Designing a minibinder against a DUF1795 domain-containing protein

How could a small helical protein cover greasy side chains while also accommodating the charged and polar groups among them? That was the problem posed by this site on a DUF1795 domain-containing protein from Alcaligenaceae, where methionines and phenylalanines lay alongside acids, arginines and amides. All structures here were computed, and each mutation's effect was judged from the modelled interface, with nothing measured.

The target sequence was: MRRLGLVLLLSCMLAACSPQYNWRSVAVGDGAVMAFFPDKPQSEVRSMSFDGHELSFSMTSVSVGDTLFAVAYAPLPDAMRNDTDLRQRFARSVMTSLYQNLGQPVPDGLPAYGKTFVVEGTPQSEPVRLQASVWLTEYVLAEGLIMGPASSFPQAEADEFLRGIKPAE

The starting binder, 69 residues long, was: MEKSIRVLQYMVKELAKDLEEAEEELAALEEDDENYEAVRQDVIDLGTFLFHAESALFLVEKEYREQQQ

Predicted starting complex, target first:
Amino acid sequence: MRRLGLVLLLSCMLAACSPQYNWRSVAVGDGAVMAFFPDKPQSEVRSMSFDGHELSFSMTSVSVGDTLFAVAYAPLPDAMRNDTDLRQRFARSVMTSLYQNLGQPVPDGLPAYGKTFVVEGTPQSEPVRLQASVWLTEYVLAEGLIMGPASSFPQAEADEFLRGIKPAE
Amino acid sequence: MEKSIRVLQYMVKELAKDLEEAEEELAALEEDDENYEAVRQDVIDLGTFLFHAESALFLVEKEYREQQQ
């Protein structure tokens, strides 16, 4: 009985050293994407070009422990709204970047939009886990991702984060 | 955190090099070459890959600086 109580106490002390999560709802892109973050995030907007078309790419993110939680949001320019092939090529390039940036082969069939997928790699011999979902509509590309060391990856929180992302469409 | 920054810095450097090489390859091809379109698409995709790696590096560096305050 006392030895079992000691084990429980030690387990509680280890749990008290775990990363703290303080969940809050966040409107991304003026509500174009609703998300549920494990702490107060910060946002940054960066421009990118795809095949000669300019986009504003919003990144909203927070780190908890060694793990980054992020939502990317890009309203699509008129050229992509009016050209299904162009917009799909953009979204495929975004998905492909997640595999390539972890040094992993790109699958012949990319994940379906809204479906969660995992990429694991060892860039510079550091095991990294990325869990992500990508959404594409006529008007928006949205991306949710969790990235961090594989050994400390918060699987339950990553699952909750991605489930909590609600594109307005 | 510092290890993640080093990994991302390496990835950004390698992607920038790959993009430069693909741009040089494209510049060496005539537009009617059978490989022109495939190489042009590689240049576009490498630009996307580099943007994502740079964005991730920016976010991690910003978080690291804020933790040091």

The binder's second helix made most of the contacts, meeting the target's strands around Arg46, Phe57 and Glu143 and a target helix from Arg89 to Asn101. Its first helix reached the target loop carrying Pro123, Gln124 and Glu126. Each round began from the best design so far and was compared with it.

1. L46W replaced a leucine on the binder's second helix that had no lasting contact with the target. Predicted affinity increased greatly, and the mutation was kept. The tryptophan only grazed target Gln100, while binder Tyr10, Phe49 and Leu59 gained packing and some hydrogen bonds disappeared. The large ring may have shifted how the binder sat, since its own contact hardly explained so much.

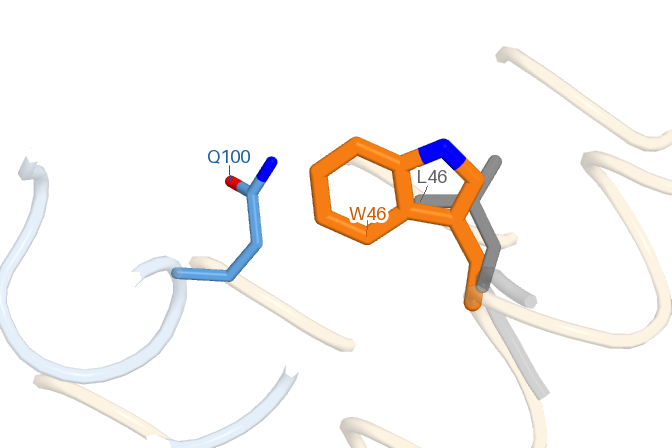
L46W is shown near target Gln100, with the old side chain in gray, the new one in orange and the target's residues in blue. Here and below, any dashes link polar atoms that lie close in one sampled model; the discussion ignores those that don't recur across predictions.

2. M11L changed a first-helix methionine that lay against target Asn101, Leu102, Pro123 and Met147. The variant was predicted to bind more weakly, so methionine stayed. Of those partners, leucine retained only Asn101. A shorter, branched side chain probably could not span this patch as the flexible methionine did.

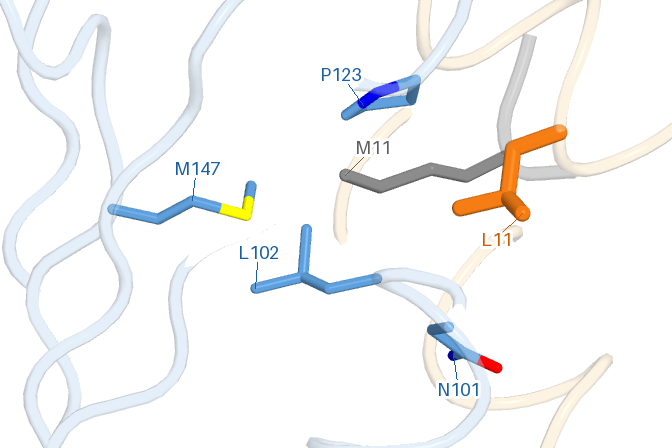
M11L is shown with target Asn101, Leu102, Pro123 and Met147.

3. F51L/H52S altered neighbours on the second helix. Binder Phe51 had rested on target Arg46, Ser47, Met48 and Phe57, while His52 touched target Phe57 and Leu98 and hydrogen-bonded to Ser97 and Glu143. The pair was predicted to impair binding severely and was dropped. Leucine kept Met48 and Phe57, but serine lost the histidine's hydrogen bonds and only brushed target Phe57 and Met59. Shrinking both residues likely left the centre underfilled, though their separate shares were unknown.

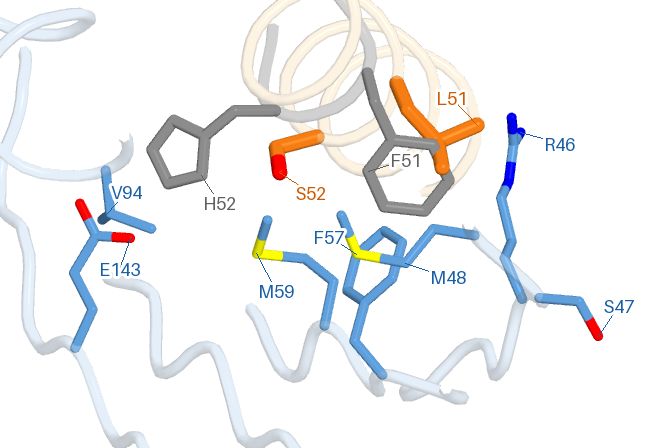
F51L/H52S is shown among target Arg46, Met48, Phe57, Met59 and Glu143.

4. F58P put proline in place of a second-helix phenylalanine that leaned on target Glu44. Predicted affinity decreased, and phenylalanine was retained. Proline scarcely reached Glu44, and binder Ser55 lost its hydrogen bond to target Arg46. Lacking a backbone amide hydrogen, proline may have disturbed the helix as well as removing contact surface.

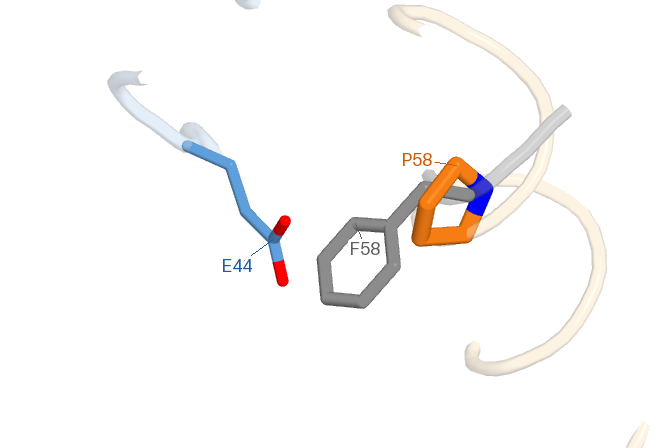
F58P is shown beside target Glu44.

5. W46V exchanged the binder's tryptophan, in light contact with target Gln100, for valine. This was expected to be a weaker binder, so tryptophan remained. Like the original leucine, valine found no stable partner. The smaller aliphatic residues apparently lacked the ring's reach, and valine's branching near the backbone is also poorly suited to a helix.

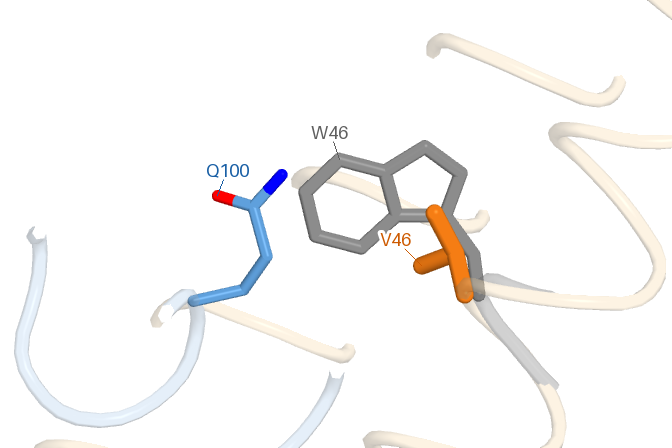
W46V is shown near target Gln100.

6. L15R replaced a first-helix leucine that just brushed target Asn101. It was predicted to improve binding and was carried forward. Arginine settled against Asn101, and hydrogen bonds returned between binder Thr48 and target Ser93, and between the backbone of binder Phe49 and target Asn101. Leucine may have fitted this polar edge awkwardly, but nothing showed that a positive charge was required.

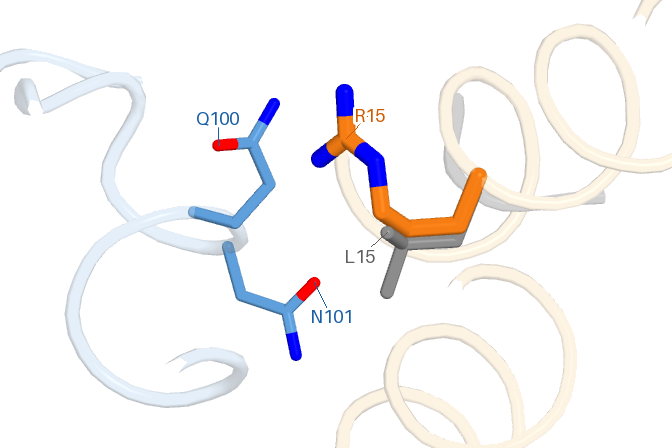
L15R is shown with target Gln100 and Asn101.

7. S55W enlarged a second-helix serine that hydrogen-bonded to target Arg46 and touched Met59. Predicted affinity decreased sharply, and serine was kept. Tryptophan contacted target Arg46, Phe57, Ser58 and Met59, but the hydrogen bond vanished and binder Phe51 and His52 lost some packing. The ring probably crowded a close-fitting spot, gaining contacts at its neighbours' expense.

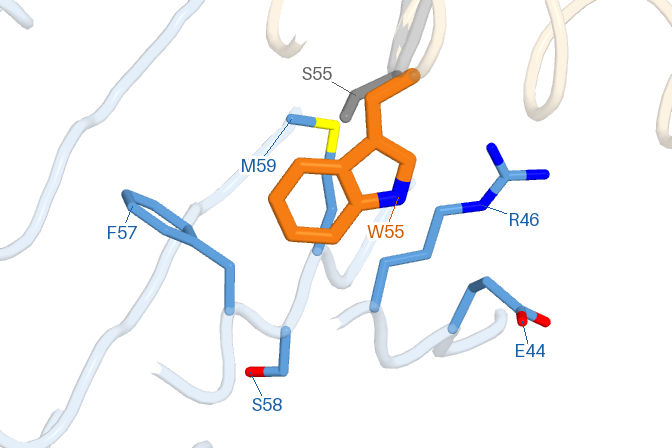
S55W is shown among target Glu44, Arg46, Phe57, Ser58 and Met59.

8. M1R/Y10W changed the binder's first residue, which grazed target Asp66, and a first-helix tyrosine lying on target Pro123 and Gln124. Predicted binding was essentially unchanged, and neither mutation was adopted. Arginine made a backbone hydrogen bond to Asp66 and tryptophan kept the tyrosine's partners, while binder Met11 lost its packing with target Asn101. The loop seemed to accept either aromatic ring.

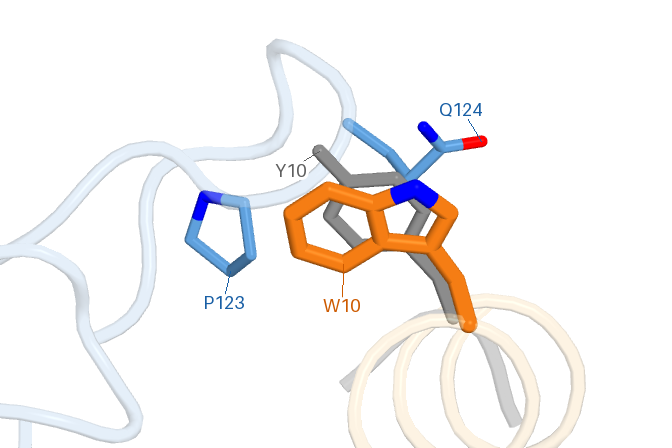
Y10W is shown beside target Pro123 and Gln124.

9. Y10N/R15Q placed amides on the first helix, where Tyr10 had covered target Pro123 and Gln124 and Arg15 had met target Asn101. The combination was predicted to impair binding and was set aside. Asparagine kept only Gln124. Glutamine hydrogen-bonded to Asn101, but the backbone of binder Phe49 lost its own bond to that residue. Small losses may have added up, and neither mutation could be blamed alone.

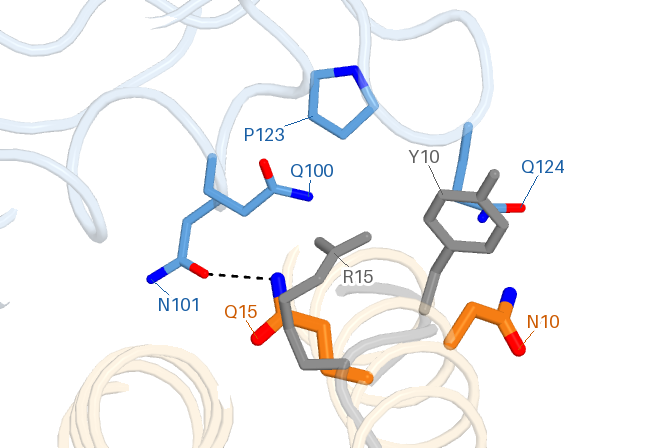
Y10N/R15Q is shown with target Gln100, Asn101, Pro123 and Gln124.

10. E66D shortened an acid near the end of the second helix, in marginal contact with target Gln42. Predicted affinity held steady, and glutamate stayed. Aspartate made the same faint contact, suggesting that length mattered little at this fringe.

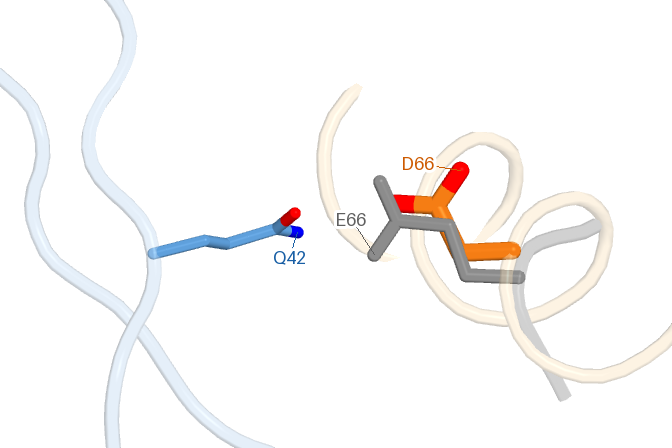
E66D is shown near target Gln42.

11. R15V swapped the binder arginine resting on target Asn101 for a small hydrophobic residue. The variant was expected to bind about as well, and arginine was retained. Valine hardly reached Asn101, while binder His52 gained packing against target Glu143. Neither charge nor length therefore seemed essential at position 15, and the contacts did not explain why valine matched arginine when leucine had not.

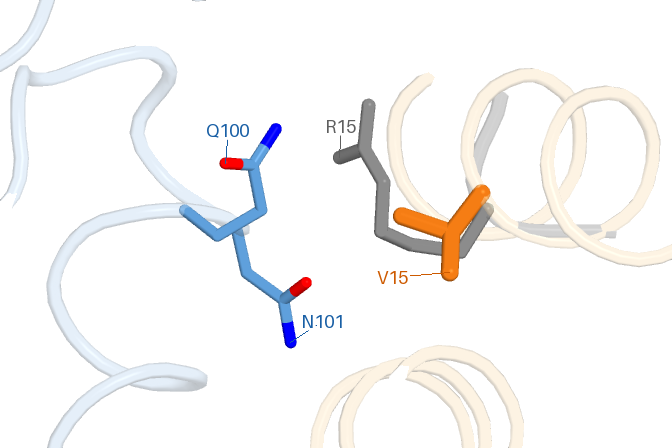
R15V is shown with target Gln100 and Asn101.

12. Y10R replaced the binder tyrosine lying on target Pro123 and Gln124. No clear change in binding was predicted, so tyrosine remained. Arginine kept Gln124 but gave up Pro123, while binder His52 and Leu59 gained packing elsewhere. An aromatic ring appeared dispensable here, making the loss of Pro123 alone a doubtful explanation for round 9.

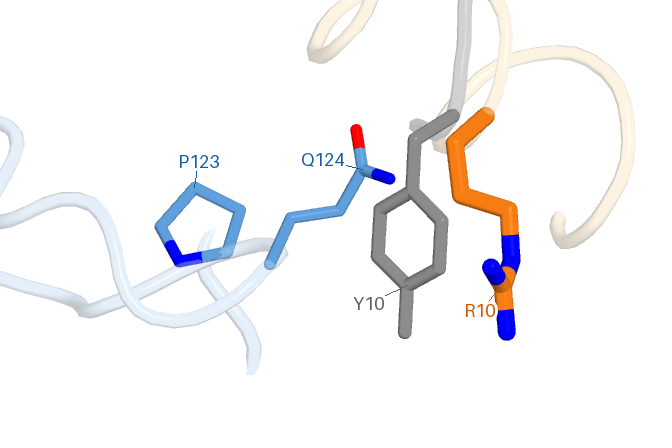
Y10R is shown beside target Pro123 and Gln124.

13. S4L/F49A changed both helices. Binder Ser4 had skimmed target Asp66, while Phe49 lay across target Thr96, Ser97 and Gln100, its backbone hydrogen-bonded to Asn101. This design was predicted to bind more tightly, and both mutations were kept. Leucine nestled against target Asp66 and Leu68 and made a backbone hydrogen bond to Asp66. Alanine preserved the Ser97 contact and the Asn101 bond, and binder Met1, Lys3 and Val7 gained packing. Leucine may have anchored the first helix while alanine eased the fit against a polar surface, but neither was tested alone.

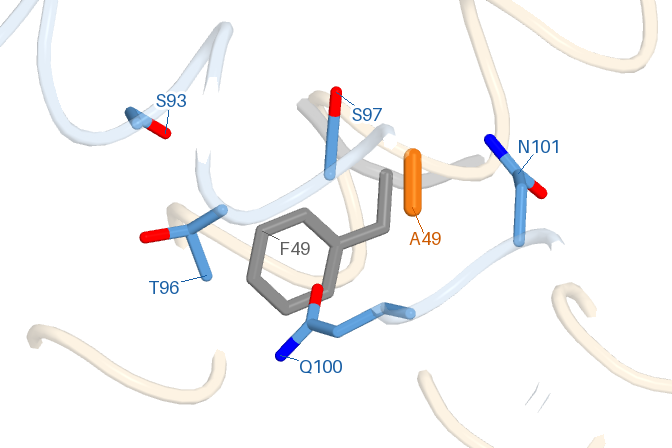
F49A is shown with target Ser93, Thr96, Ser97, Gln100 and Asn101.

14. D45N neutralised a second-helix aspartate that hydrogen-bonded to target Ser93 and touched Thr96. Predicted affinity was about the same, and aspartate stayed. Asparagine preserved both interactions and added packing against Ser93, whose hydroxyl presumably accepted a neutral partner as readily as a charged one.

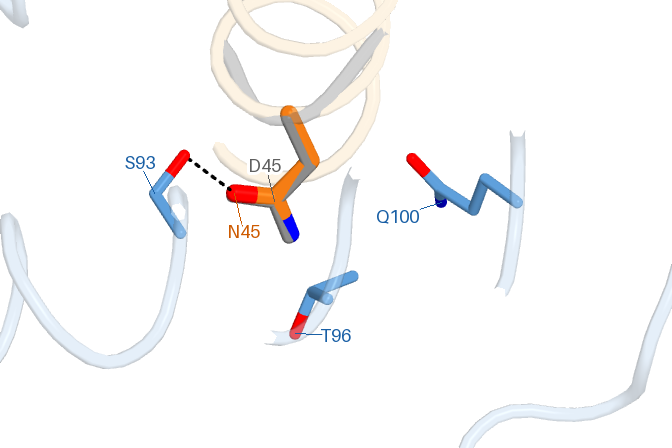
D45N is shown with target Ser93, Thr96 and Gln100.

15. K3Q/F51D altered one residue on each helix. Binder Lys3 had formed a salt bridge with target Glu126, touched Pro149 and made a backbone hydrogen bond to Asp66. Binder Phe51 had covered target Arg46, Ser47, Met48, Phe57 and Met59. The pair left predicted binding roughly level and was not adopted. Glutamine kept the lysine's partners, now hydrogen-bonding to Glu126, whereas aspartate made only glancing contacts. A new salt bridge between binder Glu54 and target Arg46 may have compensated, though the contacts did not fully explain this tolerance.

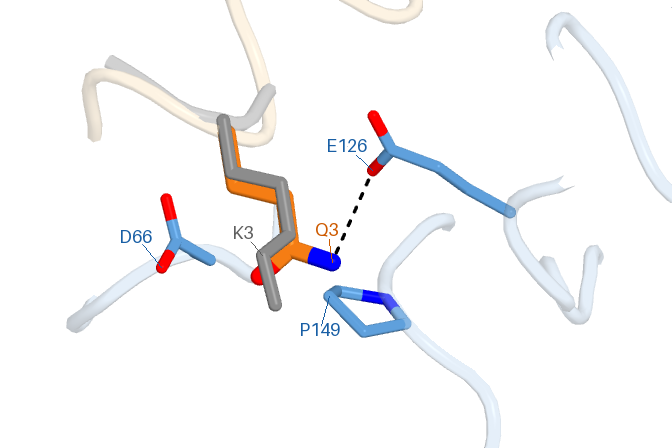
K3Q is shown with target Asp66, Glu126 and Pro149.

16. E54I put a hydrophobic residue in place of a second-helix glutamate that grazed target Arg46. Binding was predicted to be comparable, and glutamate remained. Isoleucine touched Arg46 just as lightly, so this position probably contributed little in the best design so far.

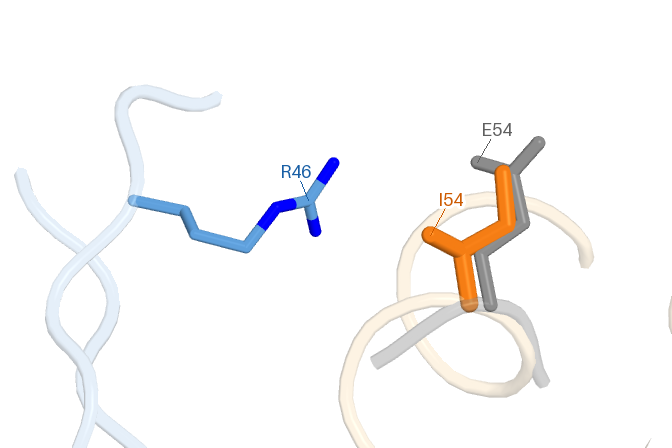
E54I is shown near target Arg46.

17. H52R replaced the binder's central histidine, which by now lay against target Val94 and Glu143 and hydrogen-bonded to the latter. Predicted affinity hardly moved, and histidine was kept. Arginine formed a salt bridge with Glu143, contacted target Phe57, and hydrogen-bonded to Ser97 and the Val94 backbone. Packing lost by binder Thr48, along with the cost of taking a charge out of water, may have cancelled those gains.

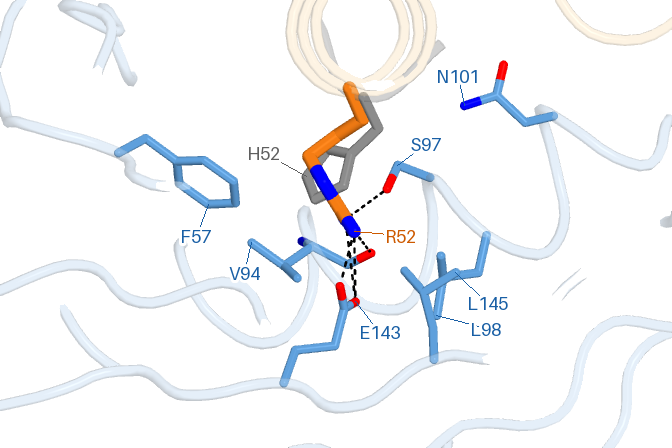
H52R is shown among target Phe57, Val94, Ser97 and Glu143.

18. H52F exchanged the same histidine, with its contacts to target Val94 and Glu143, for a nonpolar ring. This was expected to be a similarly strong binder, and histidine again stayed. Phenylalanine gave up the hydrogen bond and lay against target Phe57, Met59 and Val94. In this chemically mixed pocket, hydrophobic packing could apparently stand in for polar pairing.

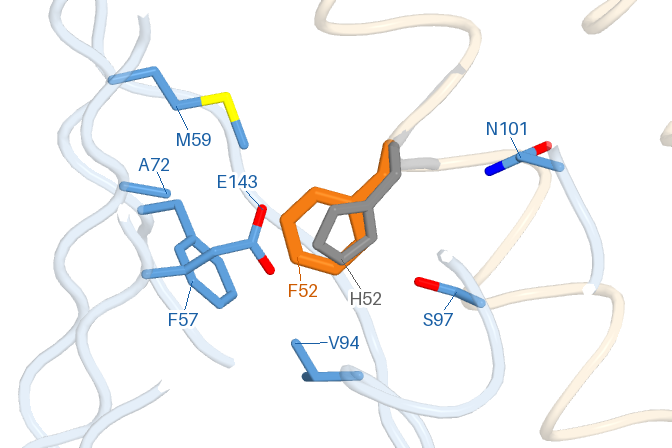
H52F is shown among target Phe57, Met59, Val94 and Glu143.

The best design overall came from round 13, carried S4L/L15R/L46W/F49A, and was predicted to bind far more tightly than the start, with a confidently modelled interface.

Its sequence was: MEKLIRVLQYMVKERAKDLEEAEEELAALEEDDENYEAVRQDVIDWGTALFHAESALFLVEKEYREQQQ

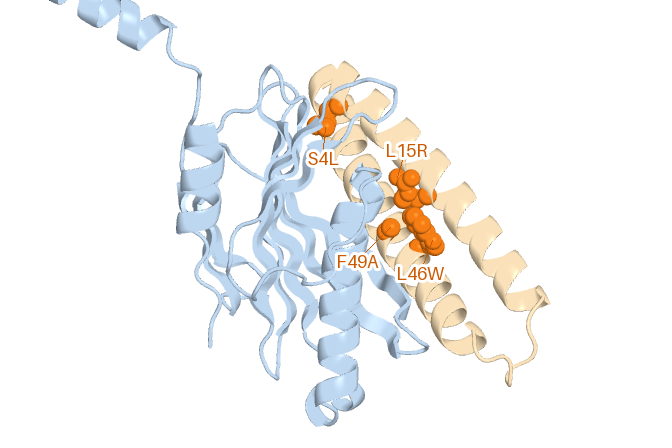
The final complex is shown with the target in pale blue, the binder in pale orange and the side chains that differ from the start as orange spheres.

What, then, did this target want? On the binder's second helix, the predictions favored tryptophan at 46 beside target Gln100, a small polar serine at 55 against target Arg46, and phenylalanine over proline at 58. Position 52, facing target Val94 and Glu143, seemed to need a sizeable side chain, with histidine, arginine and phenylalanine all serving. Binder Phe51 made broad contacts, yet was replaceable in one combination.

On the first helix, the predictions favored flexible methionine at 11, reaching target Asn101 and Met147, and leucine at 4 against target Leu68 when paired with alanine at binder position 49. Arginine or valine suited position 15, while binder positions 10, 45, 54 and 66 each tolerated a substitution. The predictions argued against leucine at 11, leucine or valine at 46, tryptophan's bulk at 55, proline at 58, the paired amides at 10 and 15, and shrinking 51 and 52 together.